# Substitutions in an antibody Fv against a CoA-binding domain-containing protein

The target was a CoA-binding domain-containing protein from Pezizomycotina: METAIRTFFANPRFAVVGASSDTAKYGYKVFAWYLSHGLPVTGINPKTPTILEQQTVPGLDSLEAPSETSVSIITPPAITLKTVERAKELGIKVVWCQPGSENEEVLQFAKNNGITCIANGACVLVDGENGLKLAGRDWKL

The starting Fv, with heavy (HC) and light (LC) chains each numbered sequentially, was: VH: QVQLVQSGAEVKKPGASVKVSCKASGYTFTKHYLSWVRQAPGQGLEWMGWIDPEDDWSNYAQKLQGRVTMTTDTSTSTAYMELRSLRSDDTAVYYCARHSEDEPDAFDLWGRGTLVTVSS VL: DIQMTQSPSSVSASVGDRVTITCRASQGKPFPLAWYQQKPGKAPKLLIYAASTLQSGVPSRFSGSGSGTDFTLTISSLQPEDFATYYCQQSIYSLSTFGGGTKVEIK

Predicted structure:
């Protein structure tokens, strides 16, 4: 776990798949977490073009540097699988599945394709600041 | 009025199933998760699982995996909880509860509860 | 899984008394902590979220404090309508655990 989290925060950029404008939902809280920590983050939402006053993009294909981007995922497992399949094609190397976002099929695909997958109840809202410390990374400007 | 209105009390035999409804009004149904929480007579609160009404994404307490199904009908703003293979120790008041927009891990709106009695 | 140990299991107090209820988590992670009041025959009511933030409409005699593993709900001056059972809750992503409850009885 610590090695995977260090790898996750070593990348210069982040994306949140399942970012949400609904303040009662975890996609909002996770996106807000990245923003409040001053981390370079792109919100990904196919329907909502602006979240927390940030322009979003509709999918992973719109990322400028996917191979240098670590991706947080807050979606049902079937959508998560499609996301990780596309992540492989784009050269994304590390993903963080928020609680409830992965199933066995997601985990097996990531393992078979060399994608580091943080999962099994790990939550960036709980472990993210310690993860930033482990990676030697500053936050909040 | 902002409220959650639940279906009436039910009496079931062991081995049967029950489906409890929870109708939301006064707020946008798809903007909040809903949880189900039960309370056996004289006992504390037990969380059962949550559902996102937007896409029926749900997550259940491990103890109940395989026995519980949560669904929603957004056209009627109604959530459902079905518990199968009932046992006598499933006798409880079943609550639906809305997740808060201020803190999504807290429940700021509760239904009045539905008593489900399982007896032979 | 987080286990929540709540104490005392019951307390008998007079109107005007200060009442303190504690909740101890098995893990000291930054999980959100909430407090609920439940009166007989009624659904729970949210009092405190995020350990110390008072829910709208809740009287200011209720306060919450604590961090890490140890959390406290305080009623600064007990009123007759504060007869109830009080529950703490920790959860993340709604993987939720309630404490066993504290019954407050007026003496």
């Amino acid at each position: 776990m610590e090695t995977a989290i260090r790898t996750f925060f070593a990348n210069p950029r982040f994306a949140v798949v399942g970012a949400s404008s609904d303040t009662a939902k975890y996609g909002y809280k996770v996106f807000a977490w990245y923003l409040s920590h001053g981390l370079p983050v792109t919100g990904i939402n196919p329907k909502t073009p602006t979240i927390l006053e940030q322009q979003t993009v509709p999918g992973l294909d719109s990322l400028e540097a996917p191979s240098e981007t670590s991706v947080s995922i807050i979606t049902p497992p079937a959508i998560t699988l499609k996301t990780v399949e596309r992540a492989k094609e784009l050269g994304i190397k590390v993903v963080w599945c928020q609680p409830g976002s992965e199933n066995e099929e997601v985990l097996q695909f990531a393992k078979n394709n060399g994608i580091t997958c943080i999962a099994n109840g790990a939550c960036v809202l709980v472990d993210g600041e310690n993860g930033l410390k482990l990676a030697g990374r500053d936050w909040k400007l | 009025q902002v409220q959650l209105v639940q279906s009436g009390a039910e009496v079931k035999k062991p081995g049967a199933s029950v489906k409890v409804s929870c109708k939301a009004s006064g707020y946008t149904f798809t903007k909040h998760y809903l949880s189900w929480v039960r309370q056996a007579p004289g006992q504390g609160l037990e969380w059962m699982g949550w559902i996102d009404p937007e896409d029926d994404w749900s997550n259940y307490a491990q103890k109940l995996q395989g026995r519980v199904t949560m669904t929603t009908d957004t056209s009627t703003s109604t959530a459902y909880m079905e518990l199968r293979s009932l046992r006598s120790d499933d006798t409880a008041v079943y609550y639906c509860a809305r997740h808060s927009e201020d803190e999504p891990d807290a429940f700021d709106l509760w239904g009045r509860g539905t008593l489900v009695t399982v007896s032979s | 899984d987080i286990q929540m140990t709540q104490s005392p299991s019951s307390v008998s107090a007079s109107v005007g008394d200060r009442v303190t209820i504690t909740c101890r988590a098995s893990q000291g992670k930054p999980f959100p902590l909430a407090w609920y009041q439940q009166k007989p025959g009624k659904a729970p009511k949210l009092l405190i979220y995020a350990a110390s933030t008072l829910q709208s409409g809740v009287p200011s005699r209720f306060s919450g404090s604590g961090s890490g593993t140890d959390f406290t709900l305080t009623i600064s001056s007990l009123q007759p309508e504060d007869f109830a059972t009080y529950y703490c809750q920790q959860s993340i992503y709604s993987l939720s655990t309630f404490g066993g409850g504290t019954k407050v009885e007026i003496k």

All structures, and all gains, losses and ties in binding, were computed estimates rather than measurements.

## CDR-H3 and the light-chain loops

Round 1 tested HC D105N/LC S94N. HC Asp105 hydrogen-bonded to and lay against target Tyr26, which LC Ser94 only grazed. The variant was predicted to bind worse than the starting design and was dropped. HC Asn105 kept both interactions and LC Asn94 brushed target Pro99, so the contacts left the loss unexplained.

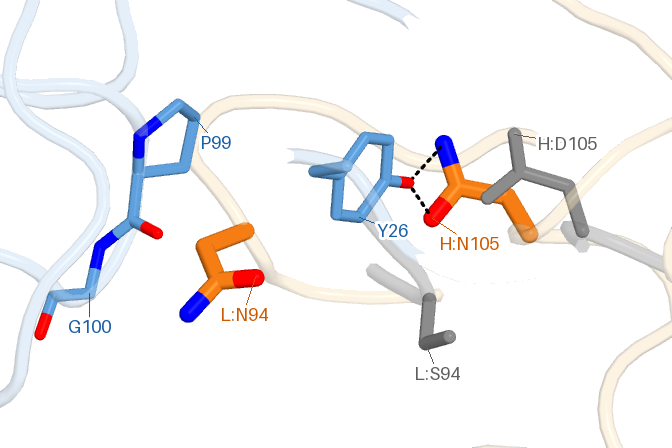
HC D105N/LC S94N near target Tyr26, Pro99 and Gly100, with old side chains gray, new ones orange and target residues blue. These views use one predicted model apiece and draw its polar contacts as dashes; the discussion ignores those that don't recur across predictions.

Round 2 tried LC K29R/Y93M. LC Lys29 touched target Val126 and formed a salt bridge with Asp127. LC Tyr93 contacted target Tyr26, Ile74, Gln98, Pro99 and Cys123, with a backbone hydrogen bond to Tyr26. The pair improved predicted binding and became the current lead. LC Met93 retained only the packing on target Tyr26, Gln98 and Pro99. LC Arg29 kept the lysine's contacts and added a hydrogen bond to the target Gly121 backbone. Its branched guanidinium group can serve several partners, which may have helped, though neither substitution was tested alone.

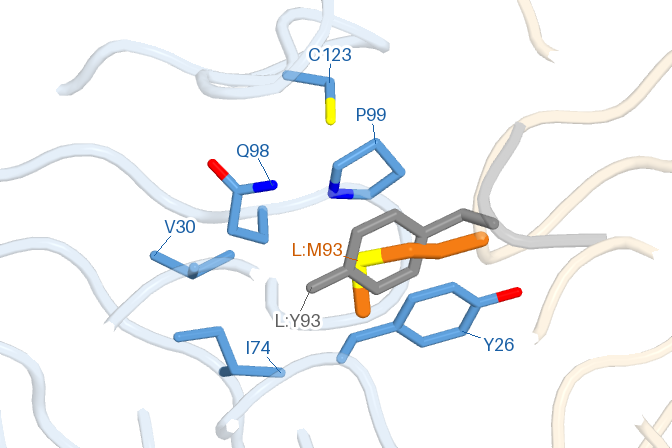
LC Y93M among target Tyr26, Ile74, Gln98, Pro99 and Cys123.

Round 3 introduced HC E103K/D105Y. In the current lead, HC Glu103 had no stable contact, while HC Asp105 still bonded to target Tyr26. The modelled complex was weaker. HC Lys103 found no partner, HC Tyr105 only skimmed target Tyr26, and HC His32 left target Ala24. The lost hydrogen bond, or added positive charge near target Lys29, could have contributed.

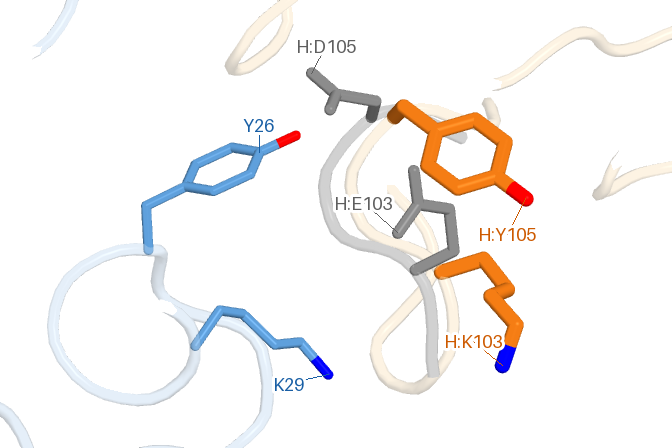
HC E103K/D105Y beside target Tyr26 and Lys29.

Round 4 combined LC F31L/S94R. LC Phe31 rested on target Val126, and LC Ser94 lightly touched target Pro99 and Gly100. Relative to the current lead, predicted binding was about the same, and the pair was not kept. LC Leu31 preserved the hydrophobic contact, while LC Arg94 reached target Tyr26 and hydrogen-bonded to the Pro99 backbone. The added contacts brought no evident net benefit.

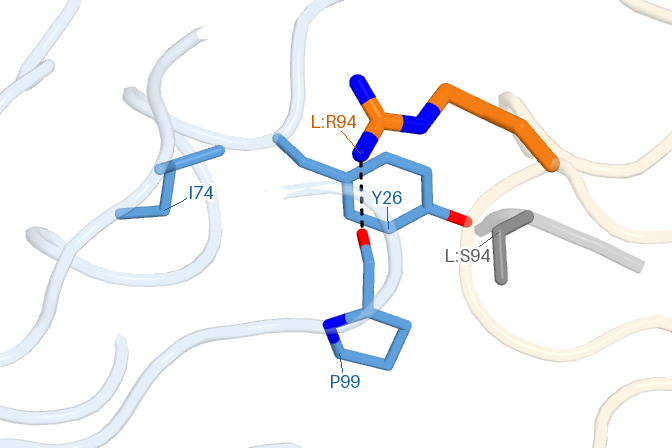
LC S94R near target Tyr26, Ile74 and Pro99, with the old binder superposed on the new pose.

## The rims around target Lys25 and Val126

Round 5 paired HC Y33T/LC F31L. HC Tyr33 lay against target Lys25 and Tyr26 and hydrogen-bonded to the Tyr26 backbone; LC Phe31 touched target Val126. The prediction flagged a large affinity loss. LC Leu31 again held its contact, but the short HC Thr33 only grazed target Ala24 and Lys25. Since LC F31L had appeared in a neutral pair, losing the tyrosine's ring and hydroxyl was the likelier cause.

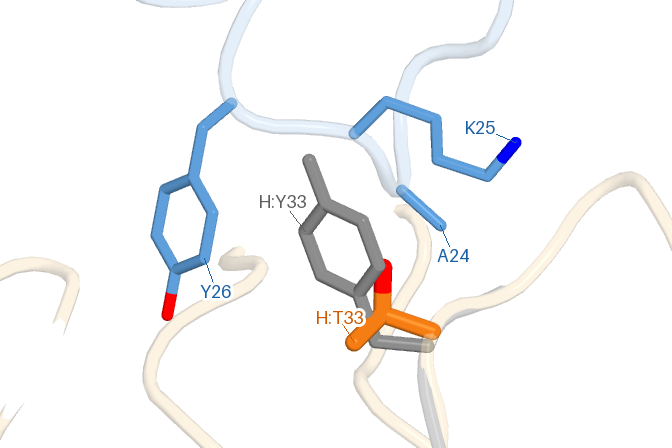
HC Y33T beside target Ala24, Lys25 and Tyr26.

Round 6 tested HC E103K/LC R29G. HC Glu103 had no lasting partner, whereas LC Arg29 engaged target Gly121, Val126 and Asp127. The calculations placed the variant far below the current lead. Neither new residue held the target, and HC Pro104 lost target Tyr26. Removing the arginine's interactions plausibly mattered, although HC E103K had also been in an earlier unfavorable pair.

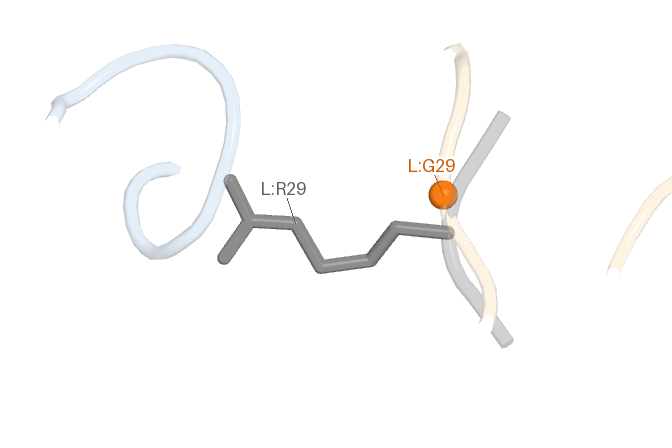
LC R29G, with the old binder superposed on the new pose and no target residue near enough to draw.

Round 7 tried LC F31N/M93R. LC Phe31 covered target Val126, and LC Met93 sat against target Tyr26, Gln98 and Pro99. The variant was predicted to bind worse. LC Asn31 lost contact, and LC Arg93 lay against target Gly121 instead. Polar side chains probably suited these largely nonpolar patches poorly.

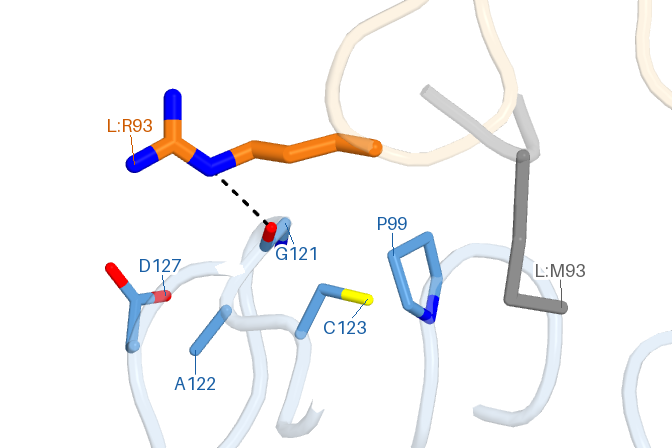
LC M93R near target Pro99, Gly121, Cys123 and Asp127, with the old binder superposed on the new pose.

Round 8 introduced HC E54R/LC R29L. HC Glu54 formed a salt bridge with target Lys25 despite sitting near the like-charged Asp22; LC Arg29 linked target Gly121, Val126 and Asp127. The pair greatly weakened predicted binding. HC Arg54 made no persistent contact, and LC Leu29 only brushed target Val126. A salt bridge had gone from each rim, and either loss could have been costly.

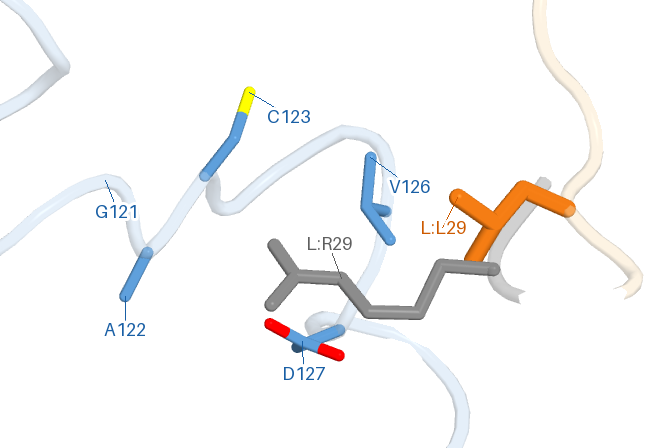
LC R29L facing target Gly121, Cys123, Val126 and Asp127.

## Around the target's Asp22–Lys29 stretch

Round 9 combined HC D55W/P104N. HC Asp55 grazed target Pro76, while HC Pro104 nestled against target Ala24, Tyr26 and Lys29. With these substitutions, the modelled complex was weaker. HC Trp55 only skimmed target Lys47 and Pro76, and HC Asn104 disengaged. The extra bulk apparently did not make up for the proline's nonpolar packing.

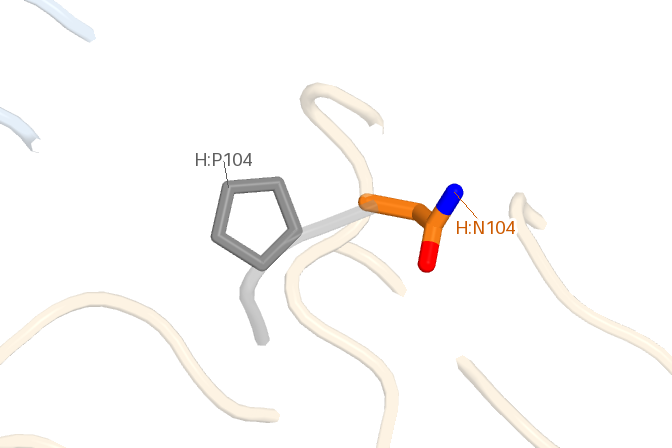
HC P104N, with the old binder superposed on the new pose and no target residue near enough to draw.

Round 10 tested HC K31Y/P104A. HC Lys31 lay against target Asp22, and HC Pro104 against target Ala24, Tyr26 and Lys29. Relative to the current lead, the variant was expected to bind worse. HC Tyr31 still touched target Asp22, but without a complementary charge. HC Ala104 retained just a slight contact with target Lys29, suggesting that it was too small.

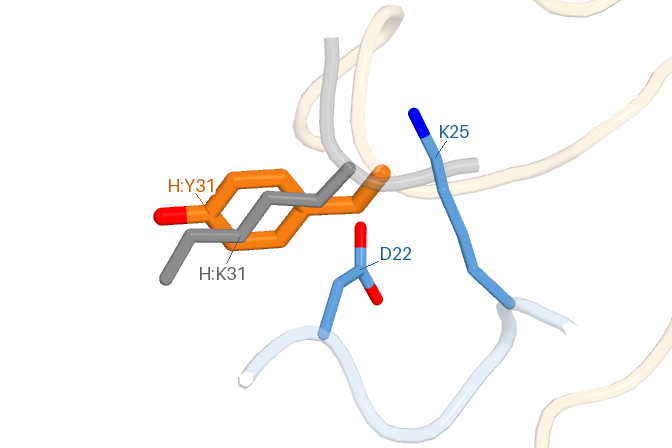
HC K31Y beside target Asp22 and Lys25.

Round 11 paired HC D52A/LC P30S. HC Asp52 formed a salt bridge with target Lys25, and LC Pro30 rested on target Val126. The prediction flagged a large drop in affinity. Neither replacement kept a stable contact. Losing a second acidic partner of target Lys25 was a plausible cause, but the proline's share could not be separated.

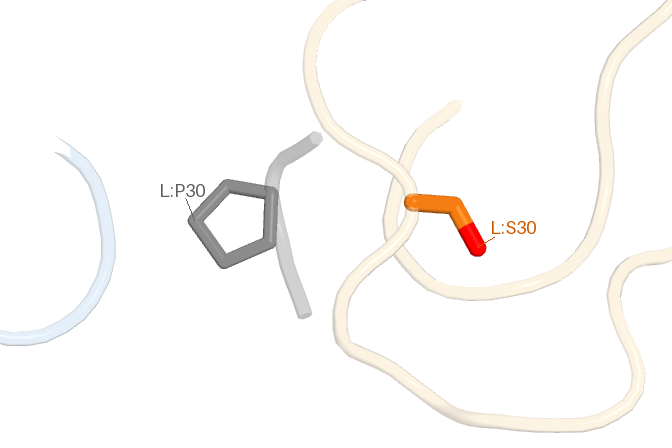
LC P30S, with the old binder superposed on the new pose and no target residue near enough to draw.

Round 12 tried HC S100D/P104G. HC Ser100 brushed target Ala24, and HC Pro104 contacted target Ala24, Tyr26 and Lys29. The calculations put the variant far below the current lead. No reliable pose emerged, so new contacts could not be assigned. Adding a charge while swapping rigid proline for flexible glycine may have unsettled CDR-H3.

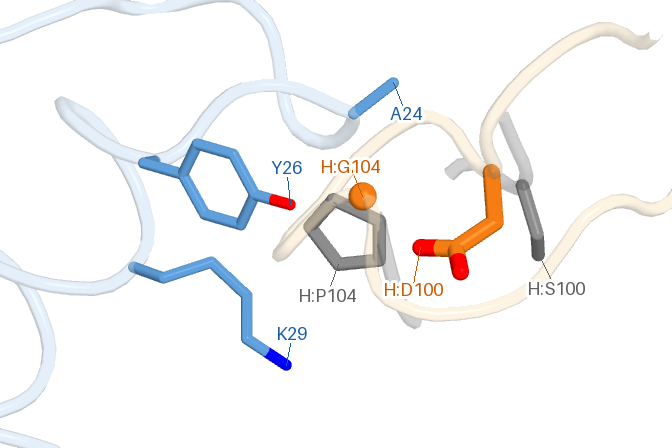
HC S100D/P104G superposed on the earlier design's pose, near target Ala24, Tyr26 and Lys29.

Round 13 introduced HC T30E/Y33M. The HC Thr30 backbone hydrogen-bonded to target Lys25; HC Tyr33 contacted target Lys25 and Tyr26 and bonded to the latter's backbone. The variant was predicted to bind far worse. HC Glu30 kept its backbone bond. HC Met33 kept the packing but lacked the hydrogen bond, and LC Arg29 released target Gly121. Together with round 5, this suggested that the tyrosine hydroxyl mattered.

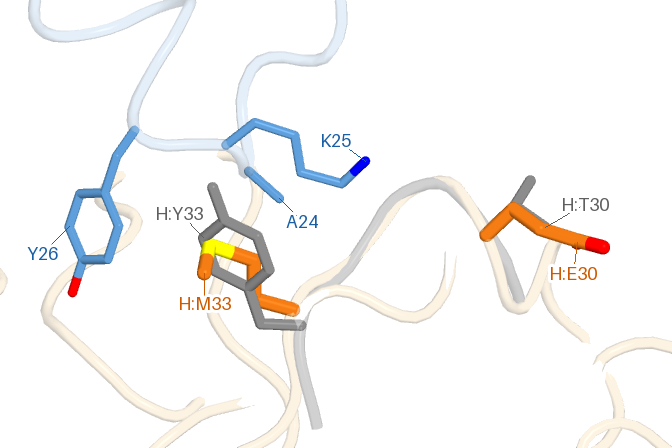
HC T30E/Y33M beside target Ala24, Lys25 and Tyr26.

## The CDR-H3 backbone and neighboring light-chain loops

Round 14 combined HC S100G/LC P30N. HC Ser100 grazed target Ala24, and LC Pro30 lay on target Val126. The pair improved predicted binding and became the current lead. HC Gly100 and LC Asn30 touched those residues only lightly, and LC Arg29 left target Val126. However, HC Glu101 gained backbone hydrogen bonds with target Thr23 and Ala24. Glycine may have let the loop settle more favorably, though its effect was not isolated.

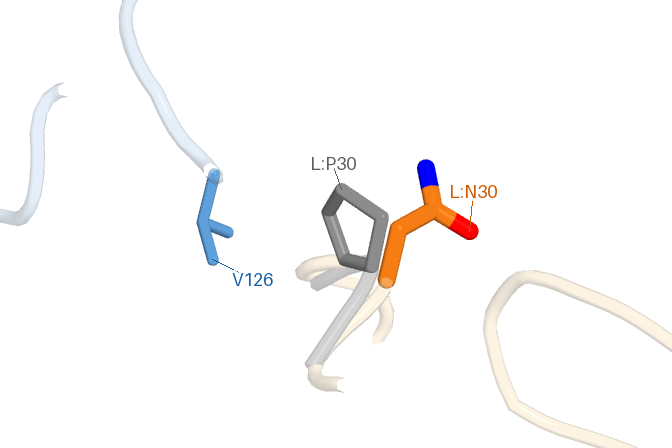
LC P30N beside target Val126.

Round 15 tested HC G100S/LC L95P. HC Gly100 brushed target Ala24, while LC Leu95 contacted target Pro99 and Gly121. With these substitutions, the modelled complex was weaker. HC Ser100 still grazed target Ala24, but LC Pro95 lost contact and HC Glu101 traded its two backbone bonds for packing. Either restoring serine or removing the leucine's reach could have been responsible.

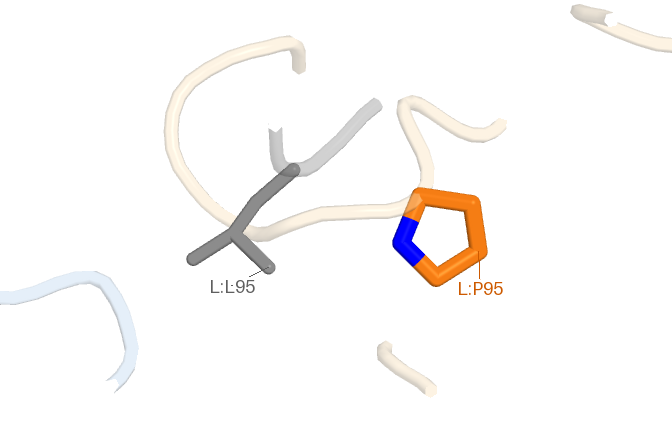
LC L95P, with the old binder superposed on the new pose and no target residue near enough to draw.

Round 16 tried HC P104V/A106S. HC Pro104 touched target Ala24, Tyr26 and Lys29, now with a backbone hydrogen bond to Tyr26; HC Ala106 had no stable contact. Relative to the current lead, predicted binding was about the same, and the pair was set aside. HC Ser106 stayed unengaged, while HC Val104 kept the packing without the bond. Unlike asparagine, alanine or glycine, valine seemed to offer a nonpolar surface comparable to proline's.

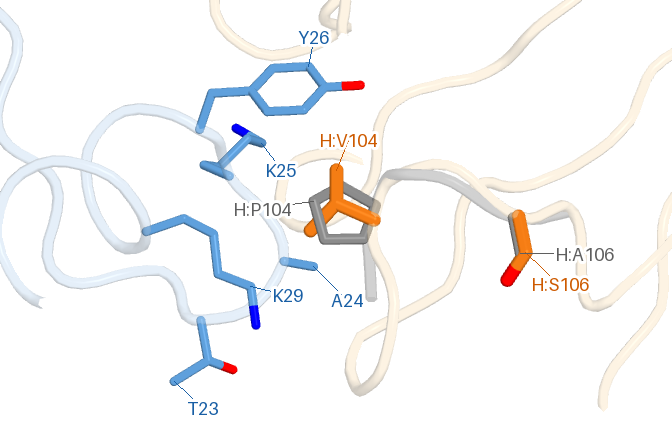
HC P104V/A106S near target Thr23, Ala24, Lys25, Tyr26 and Lys29.

Round 17 introduced HC D105G/LC S91G. HC Asp105 lay against and hydrogen-bonded to target Tyr26, while LC Ser91 had no lasting contact. The prediction flagged an affinity gain, and the pair was kept. LC Gly91 remained unengaged, but HC Gly105 bonded to target Tyr26 through its backbone. HC Glu101 exchanged its earlier backbone bonds for one to target Lys29 and packed against Thr23 and Ala24. The glycines may have made room around target Tyr26 that the larger residues of rounds 1 and 3 could not.

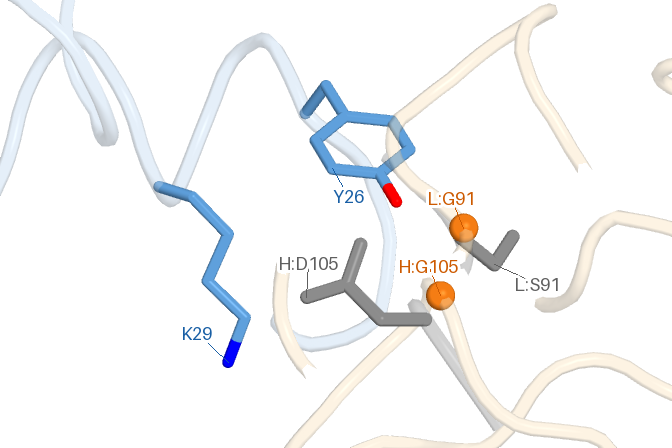
HC D105G/LC S91G near target Tyr26 and Lys29.

## What the target wanted

The best design carried HC S100G/D105G and LC K29R/P30N/S91G/Y93M. It was predicted to bind far better than the start, with a confidently modelled interface.

Its sequence was: VH: QVQLVQSGAEVKKPGASVKVSCKASGYTFTKHYLSWVRQAPGQGLEWMGWIDPEDDWSNYAQKLQGRVTMTTDTSTSTAYMELRSLRSDDTAVYYCARHGEDEPGAFDLWGRGTLVTVSS VL: DIQMTQSPSSVSASVGDRVTITCRASQGRNFPLAWYQQKPGKAPKLLIYAASTLQSGVPSRFSGSGSGTDFTLTISSLQPEDFATYYCQQGIMSLSTFGGGTKVEIK

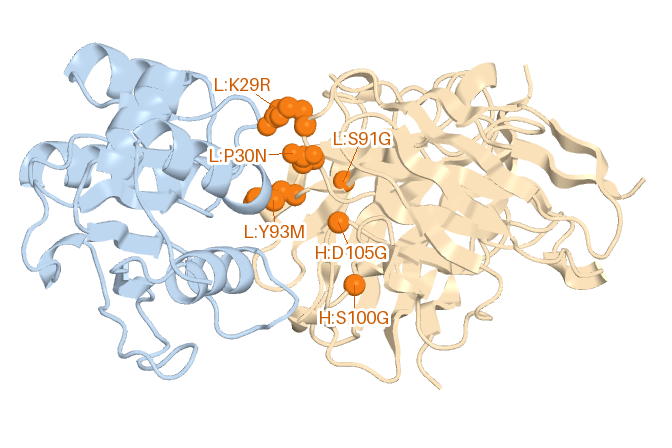
The final complex, with the target pale blue, the binder pale orange and side chains that differ from the start as orange spheres.

The predictions favored enclosing target Tyr26 with tyrosine at HC 33, a compact nonpolar proline or valine at HC 104, and methionine at LC 93. They also favored glycines at HC 100, HC 105 and LC 91, although each arrived as part of a pair.

At the rims, they favored acidic HC Asp52 and Glu54 against target Lys25, arginine at LC 29 linking target Gly121 and Asp127, and phenylalanine or leucine at LC 31 over target Val126. LC Leu95 covered target Pro99 and Gly121. HC Trp57 lay across target Ile74–Pro76 and Gly100 but was never varied.

Predicted binding fell in pairs that removed those salt bridges, replaced HC Tyr33, put a tiny or polar residue at HC 104, or placed asparagine at LC 31 alongside arginine at LC 93. These were the changes to avoid.